# A helical minibinder for a Simkania phosphatidylinositol-4-phosphate 5-kinase

Target sequence, which may be one domain of the kinase: MQEYYDDGSLLSDCSYEDGKLHGLSRFFSLKGLCLSETRFLHGKREGEAKKWDLQGDLVSIERYKGGVLHGKQEYYYPNGTLKSELHYKRGKLHGSARLFWPDGTQKRACEFIEGKETCPVA

Starting binder, 70 residues: NKKKKKKKKKKVVKNLIDDLINVIKQIIQQAAIEKSMGDDDDDDDVKEFFKQMIKYIYIYLKMIKQILKR

The binder lays two helices across the target's strands. At one end of the site are target M1, E3, D6, L11 and Y16. In the middle, target F27 lies near the basic R45 and K51 and the polar S60, E62 and Y75. At the far end, target L86, A97, L99 and F112 form a hydrophobic patch beside R108.

All structures and binding outcomes here are computed, so experiments could tell a different story. Each trial makes substitutions in the parent sequence, meaning the best design so far, and is compared with it. Substituted positions always belong to the binder.

## The hydrophobic patch and the D6 loop

Trial 1. What follows from N to L at position 15, D to Q at position 18 and M to E at position 37?

Result: Predicted binding is about the same, and the parent sequence stays. Binder L15 trades a hydrogen bond to target Y16 for packing against F27 and F40. Binder E37 gives up methionine's hydrophobic contacts but forms a salt bridge with target R108. Gains and losses may cancel.

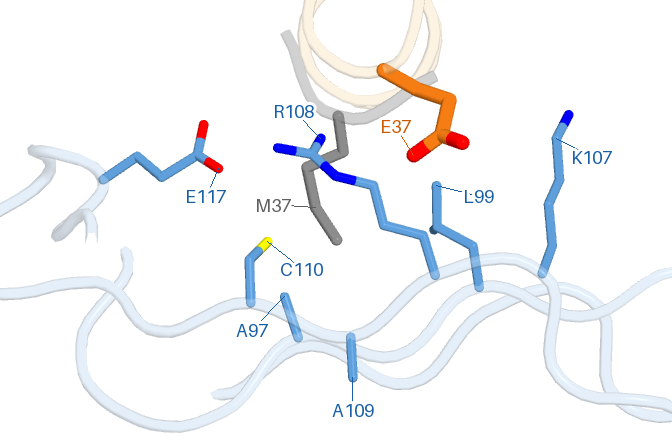
M to E at position 37 near target L99 and R108, with the old side chain gray, the new one orange and target residues blue. In every panel, a dashed line is a polar contact in that particular model; only those that persist from model to model count as bonds in the text.

Trial 2. How does the design fare with Q to F at position 30, G to L at position 38 and Q to W at position 66?

Result: It is a poorer predicted binder and is set aside. Binder L38 reaches target L99, and binder W66 spreads over target Y4, Y5, D6 and L11. However, binder F30 loses glutamine's packing against target Y75 and its hydrogen bond to S84, which may outweigh those additions.

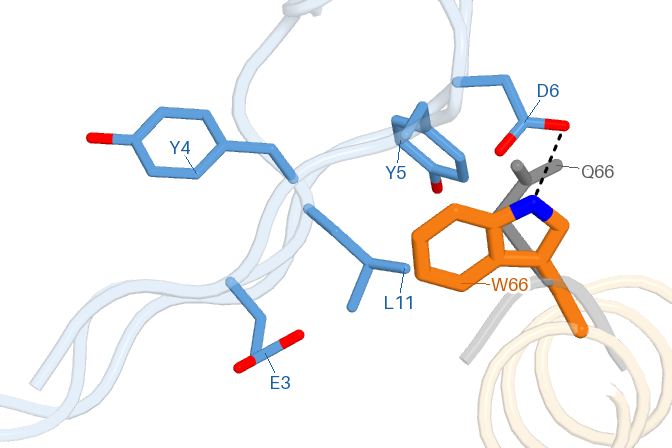
Q to W at position 66, with target Y4, Y5, D6 and L11.

Trial 3. What is the effect of S to K at position 36, Q to A at position 66 and I to L at position 67?

Result: Predicted binding hardly moves, so none is kept. Binder K36 loses the hydrogen bond to target E117 and binder A66 the one to target D6, while the new leucine adds contact with target E3. These peripheral hydrogen bonds appear dispensable.

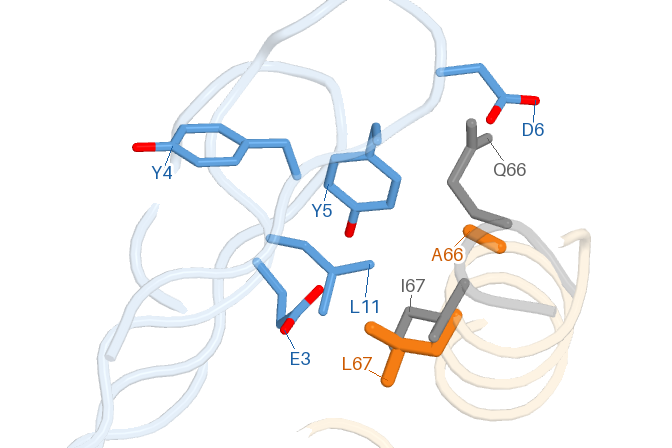
Q to A at position 66 and I to L at position 67, with target E3, D6 and L11.

## The polar centre and the surface around L11

Trial 4. What comes of Q to V at position 26, Q to Y at position 30 and K to E at position 69?

Result: The variant is predicted to bind more weakly and is dropped. Valine and tyrosine still touch the target, but the glutamines' hydrogen bonds to target S60 and S84 disappear. Reversing the charge at position 69 also removes a salt bridge to target D6. Any of these losses could contribute.

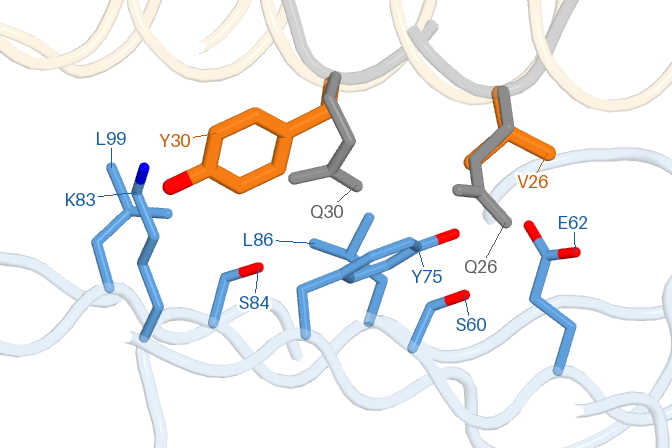
Q to V at position 26 and Q to Y at position 30, with target S60, Y75 and S84.

Trial 5. What happens with K to M at position 11, N to Y at position 22 and V to E at position 23?

Result: Predicted binding is comparable, and the parent sequence stands. Methionine preserves the packing against target M1 and Y16. Binder E23 pairs with target K51, but binder Y22 lacks asparagine's hydrogen bonds to target K51 and Y64, perhaps an even exchange.

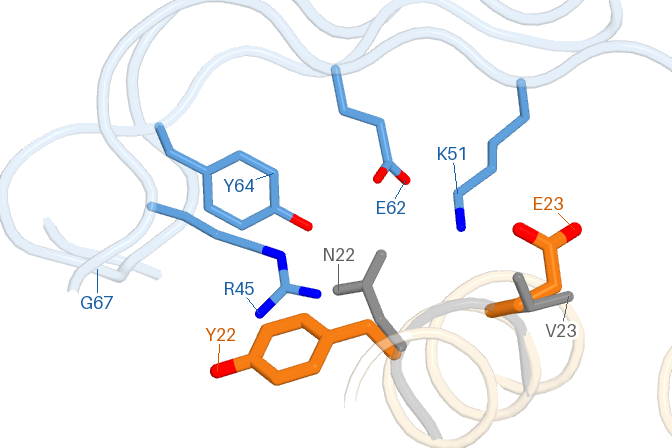
N to Y at position 22 and V to E at position 23, with target R45, K51 and Y64.

Trial 6. How do M to Y at position 63 and I to K at position 67 affect the design?

Result: They make a poorer predicted binder and are discarded. Tyrosine reaches target Y5 and L30, and lysine hydrogen-bonds to the backbone of target Y4. Neither rests against target L11 as the old side chains do, suggesting that covering this leucine is worth more than the new contacts.

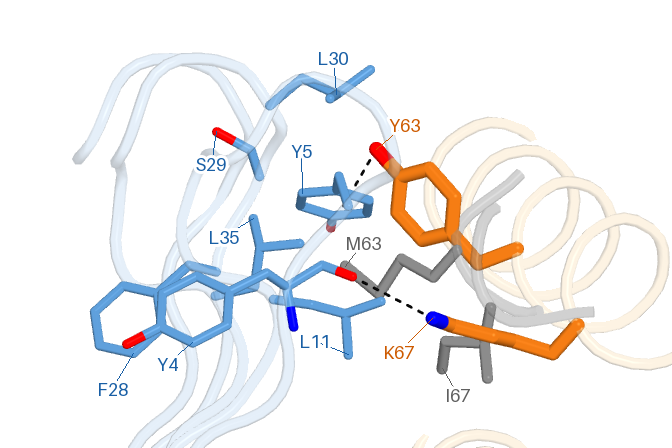
M to Y at position 63 and I to K at position 67, with target Y4, Y5, L11 and L30.

Trial 7. What follows from D to H at position 19 and Q to K at position 26?

Result: This design is predicted to bind far more weakly, and the parent sequence stays. Histidine exchanges a hydrogen bond to target S36 for one to T38, while lysine leaves target S60 for a salt bridge with E62. The contacts alone do not explain so large a drop. Possibly, removing an acid and adding a base is costly near target R45 and K51.

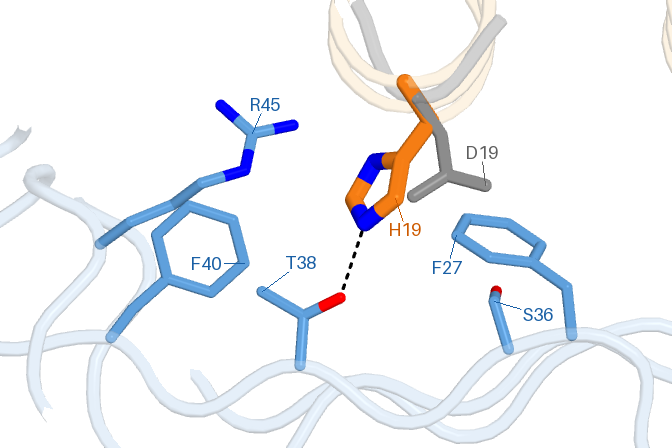
D to H at position 19, with target F27, S36, T38 and R45.

Trial 8. What do D to A at position 45 and I to L at position 67 change?

Result: Predicted binding is essentially level, and neither is adopted. Binder D45 only grazes target K107, so alanine has little to lose. Binder L67 keeps target L11 covered and reaches E3, consistent with either aliphatic side chain serving here.

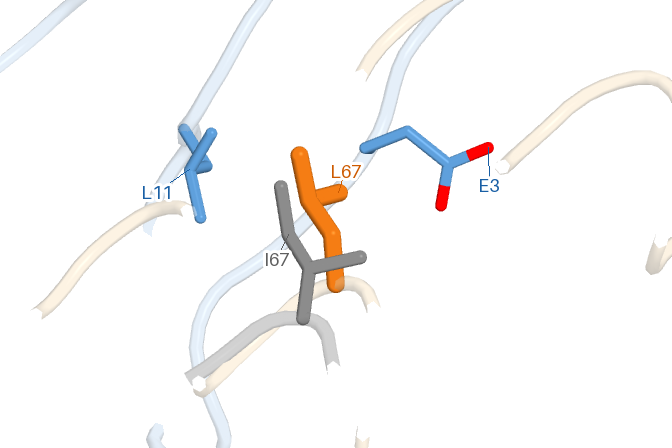
I to L at position 67, with target E3 and L11.

## The ends and flank of the sheet

Trial 9. How does the design respond to K to W at position 11 and I to F at position 33?

Result: It is predicted to bind about as tightly as the parent sequence, which remains. Tryptophan lies against target Y16 and G19, and phenylalanine extends to target A97, L99 and F112. Meanwhile binder N15 and S36 lose hydrogen bonds, which may offset the added packing.

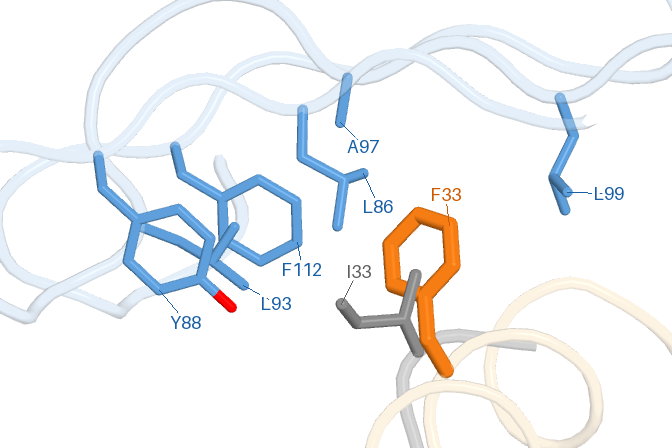
I to F at position 33, with target L86, A97, L99 and F112.

Trial 10. What comes of Y to F at position 56 and K to R at position 69?

Result: There is no clear change in predicted binding, so neither is kept. Lacking the hydroxyl, binder F56 loses the hydrogen bond to the backbone of target W52 and settles against K51 and V59. Arginine conserves the positive charge and the salt bridge to target D6.

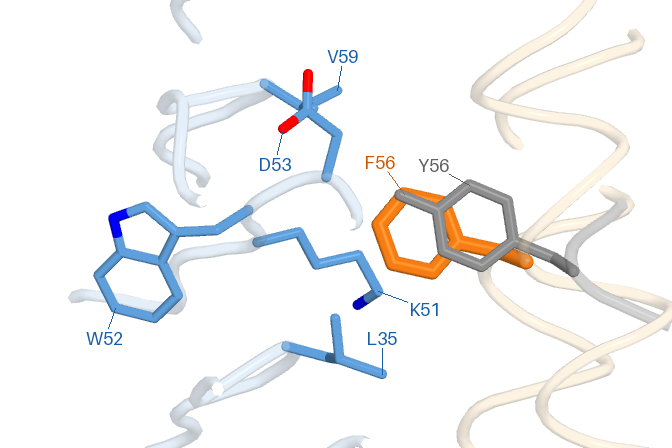
Y to F at position 56, with target K51, W52 and V59.

Trial 11. What happens with M to A at position 37 and R to T at position 70?

Result: The variant is a similar predicted binder and does not replace the parent sequence. Alanine retains contact only with target R108, and threonine loses the salt bridge to target D6. Binder I33 picks up target L99, perhaps compensating, but the contacts do not fully explain this tolerance.

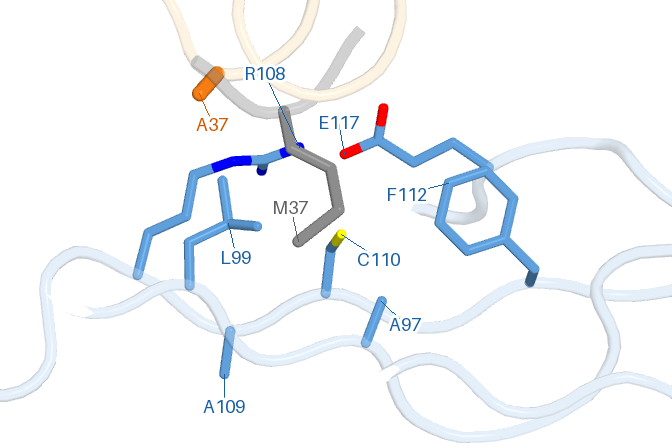
M to A at position 37, with target A97, L99, R108 and F112.

Trial 12. What is the effect of N to H at position 15, V to I at position 23 and Y to P at position 56?

Result: Predicted binding stays much the same, and the parent sequence is retained. Histidine shifts from target Y16 to F27, T38 and F40, while isoleucine rests against target K51 as valine does. Proline, which usually strains a helix, makes no lasting target contact, though the other changes could mask a cost.

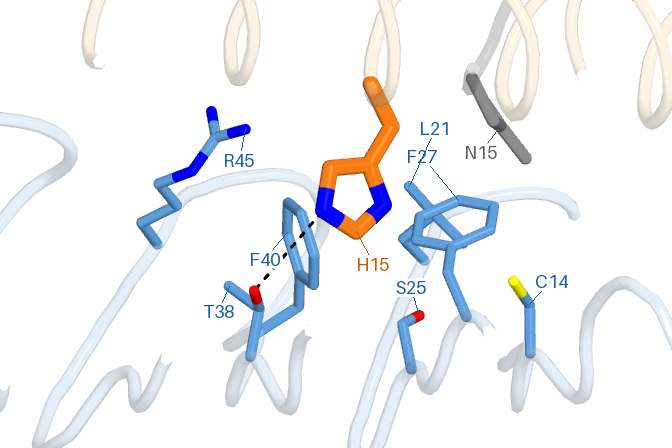
N to H at position 15, with target F27, T38, F40 and R45.

## From the first strand to R45 and K51

Trial 13. How does the design fare with V to T at position 12, V to I at position 23 and R to Q at position 70?

Result: It is a better predicted binder and becomes the parent sequence. Threonine and isoleucine keep the valines' partners, target E3 and K51 respectively, and glutamine loses the salt bridge to target D6. These contacts offer no clear explanation. A hydroxyl may suit the acidic neighbourhood of position 12, but that substitution is never tested alone.

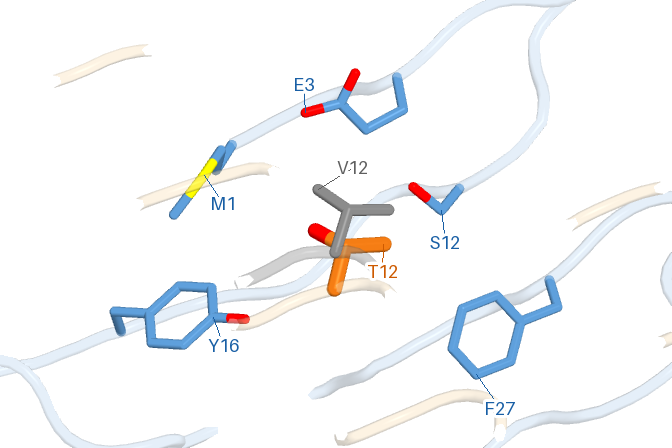
V to T at position 12, with target M1, E3 and Y16.

Trial 14. What follows from D to E at position 19 and Y to I at position 56?

Result: The design is predicted to bind more tightly, and both substitutions join the parent sequence. Before the change, binder D19 hydrogen-bonds to target S36 and pairs with K51. The longer glutamate gives up that hydrogen bond but bridges both target R45 and K51, a plausible benefit. Isoleucine swaps the backbone hydrogen bond at target W52 for packing against D53 and may also contribute.

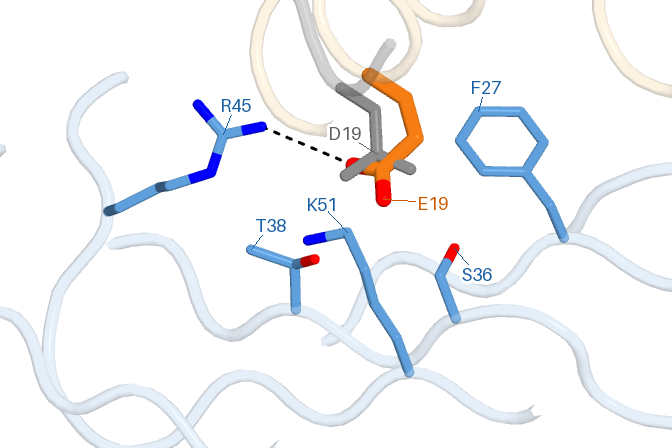
D to E at position 19, with target F27, S36, R45 and K51.

Trial 15. What do E to D at position 19 and F to W at position 49 change?

Result: A poorer predicted binder emerges, so the parent sequence stays. Tryptophan adds contact with target Y75 and the backbone of Y76. Aspartate keeps the salt bridges to target R45 and K51 but no longer touches F27. Glutamate's reach may therefore matter beyond charge pairing, although the bulky tryptophan could also be responsible.

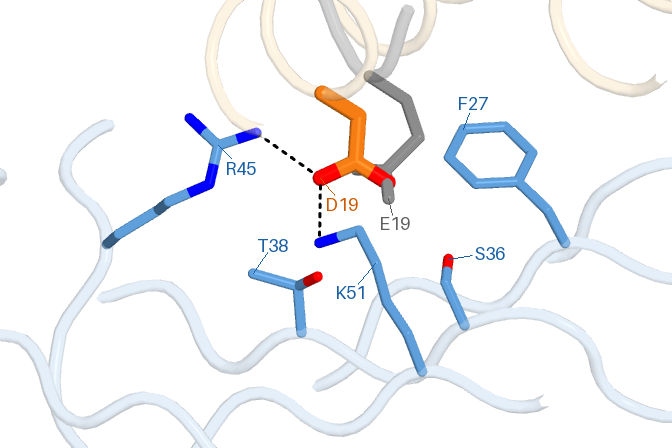
E to D at position 19, with target F27, R45 and K51.

## The M1 edge and the W52 flank

Trial 16. What comes of K to R at position 8, K to L at position 11 and S to K at position 36?

Result: Little changes in predicted binding, and none is carried forward. Arginine trades a hydrogen bond with the backbone of target Q2 for a salt bridge with E3. Leucine maintains packing against target M1 and Y16, suggesting that position 11 needs no positive charge. Binder K36 leaves target E117 for F112.

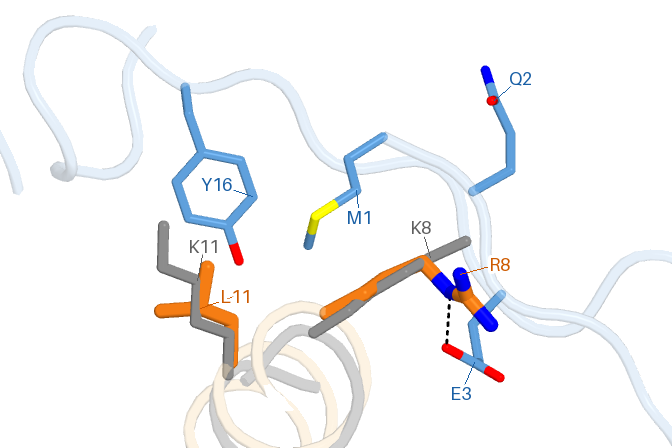
K to R at position 8 and K to L at position 11, with target M1, Q2, E3 and Y16.

Trial 17. What happens with L to F at position 16, E to A at position 48 and I to W at position 56?

Result: The variant is predicted to bind more weakly and is set aside. Phenylalanine keeps leucine's partners, alanine largely withdraws from target P78, and tryptophan moves from target D53 to K51, W52 and V59. Binder E34 and V46 also lose packing against target K83, so the larger rings may disturb how the helices sit.

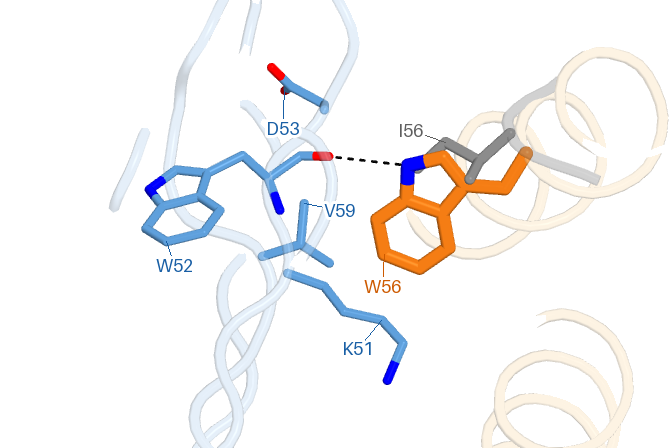
I to W at position 56, with target K51, W52, D53 and V59.

Trial 18. How do K to E at position 11 and D to R at position 40 affect the design?

Result: It is a poorer predicted binder, and neither is kept. Binder E11 loses target M1 and only brushes Y16, perhaps because glutamate offers less nonpolar surface than lysine, methionine, tryptophan or leucine. Position 40 has no stable target contact before or after, though its charge reversal could act indirectly.

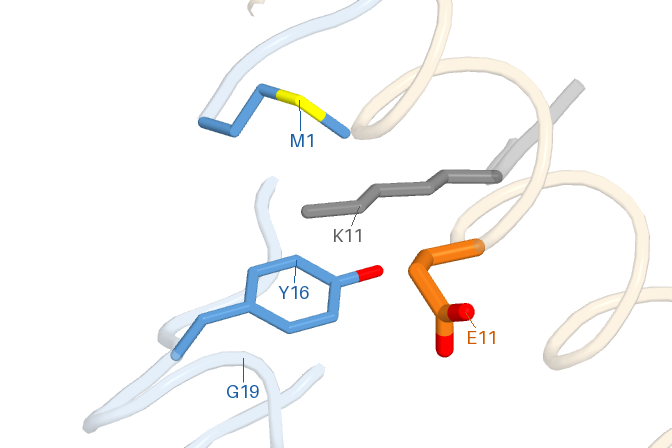
K to E at position 11, with target M1, Y16 and G19.

## The whole interface

The best design overall comes from trial 14: NKKKKKKKKKKTVKNLIDELINIIKQIIQQAAIEKSMGDDDDDDDVKEFFKQMIKIIYIYLKMIKQILKQ

It is a far better predicted binder than the start, and its interface is modelled with confidence. It carries V to T at position 12, D to E at position 19, V to I at position 23, Y to I at position 56 and R to Q at position 70.

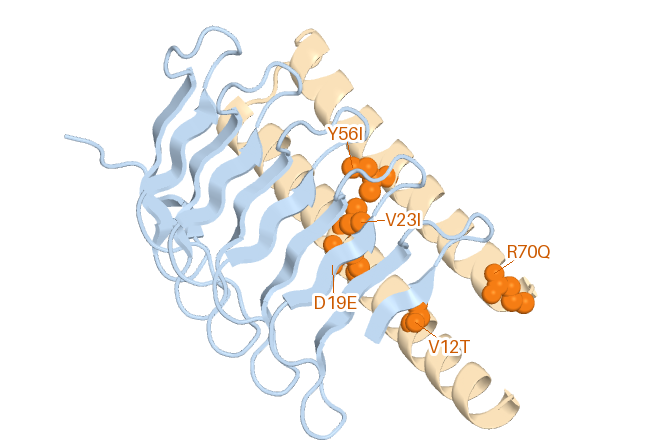
The final complex, with the target pale blue, the binder pale orange and side chains that differ from the start as orange spheres.

Because substitutions always come in groups, preferences at single positions are inferences. At the centre, the predictions favor an acid at binder position 19, preferably glutamate, which spans target F27, R45 and K51. They also favor glutamines at positions 26 and 30, which hydrogen-bond to target S60 and S84 while lying against Y75.

Near the target's first strands, they favor aliphatic side chains at positions 16, 63 and 67 around target L11, and enough nonpolar surface at position 11 to cover target Y16. Threonine at position 12 and isoleucines at positions 23 and 56 accompany the predicted gains. Positions 36, 37 and 70 appear tolerant, despite methionine's broad contact at position 37.

The predictions argue against combining histidine at position 19 with lysine at 26, placing aromatic rings at 30, putting glutamate at 11, or uncovering target L11. Extra bulk alone is not favored, since larger rings repeatedly add contacts without improving predicted binding.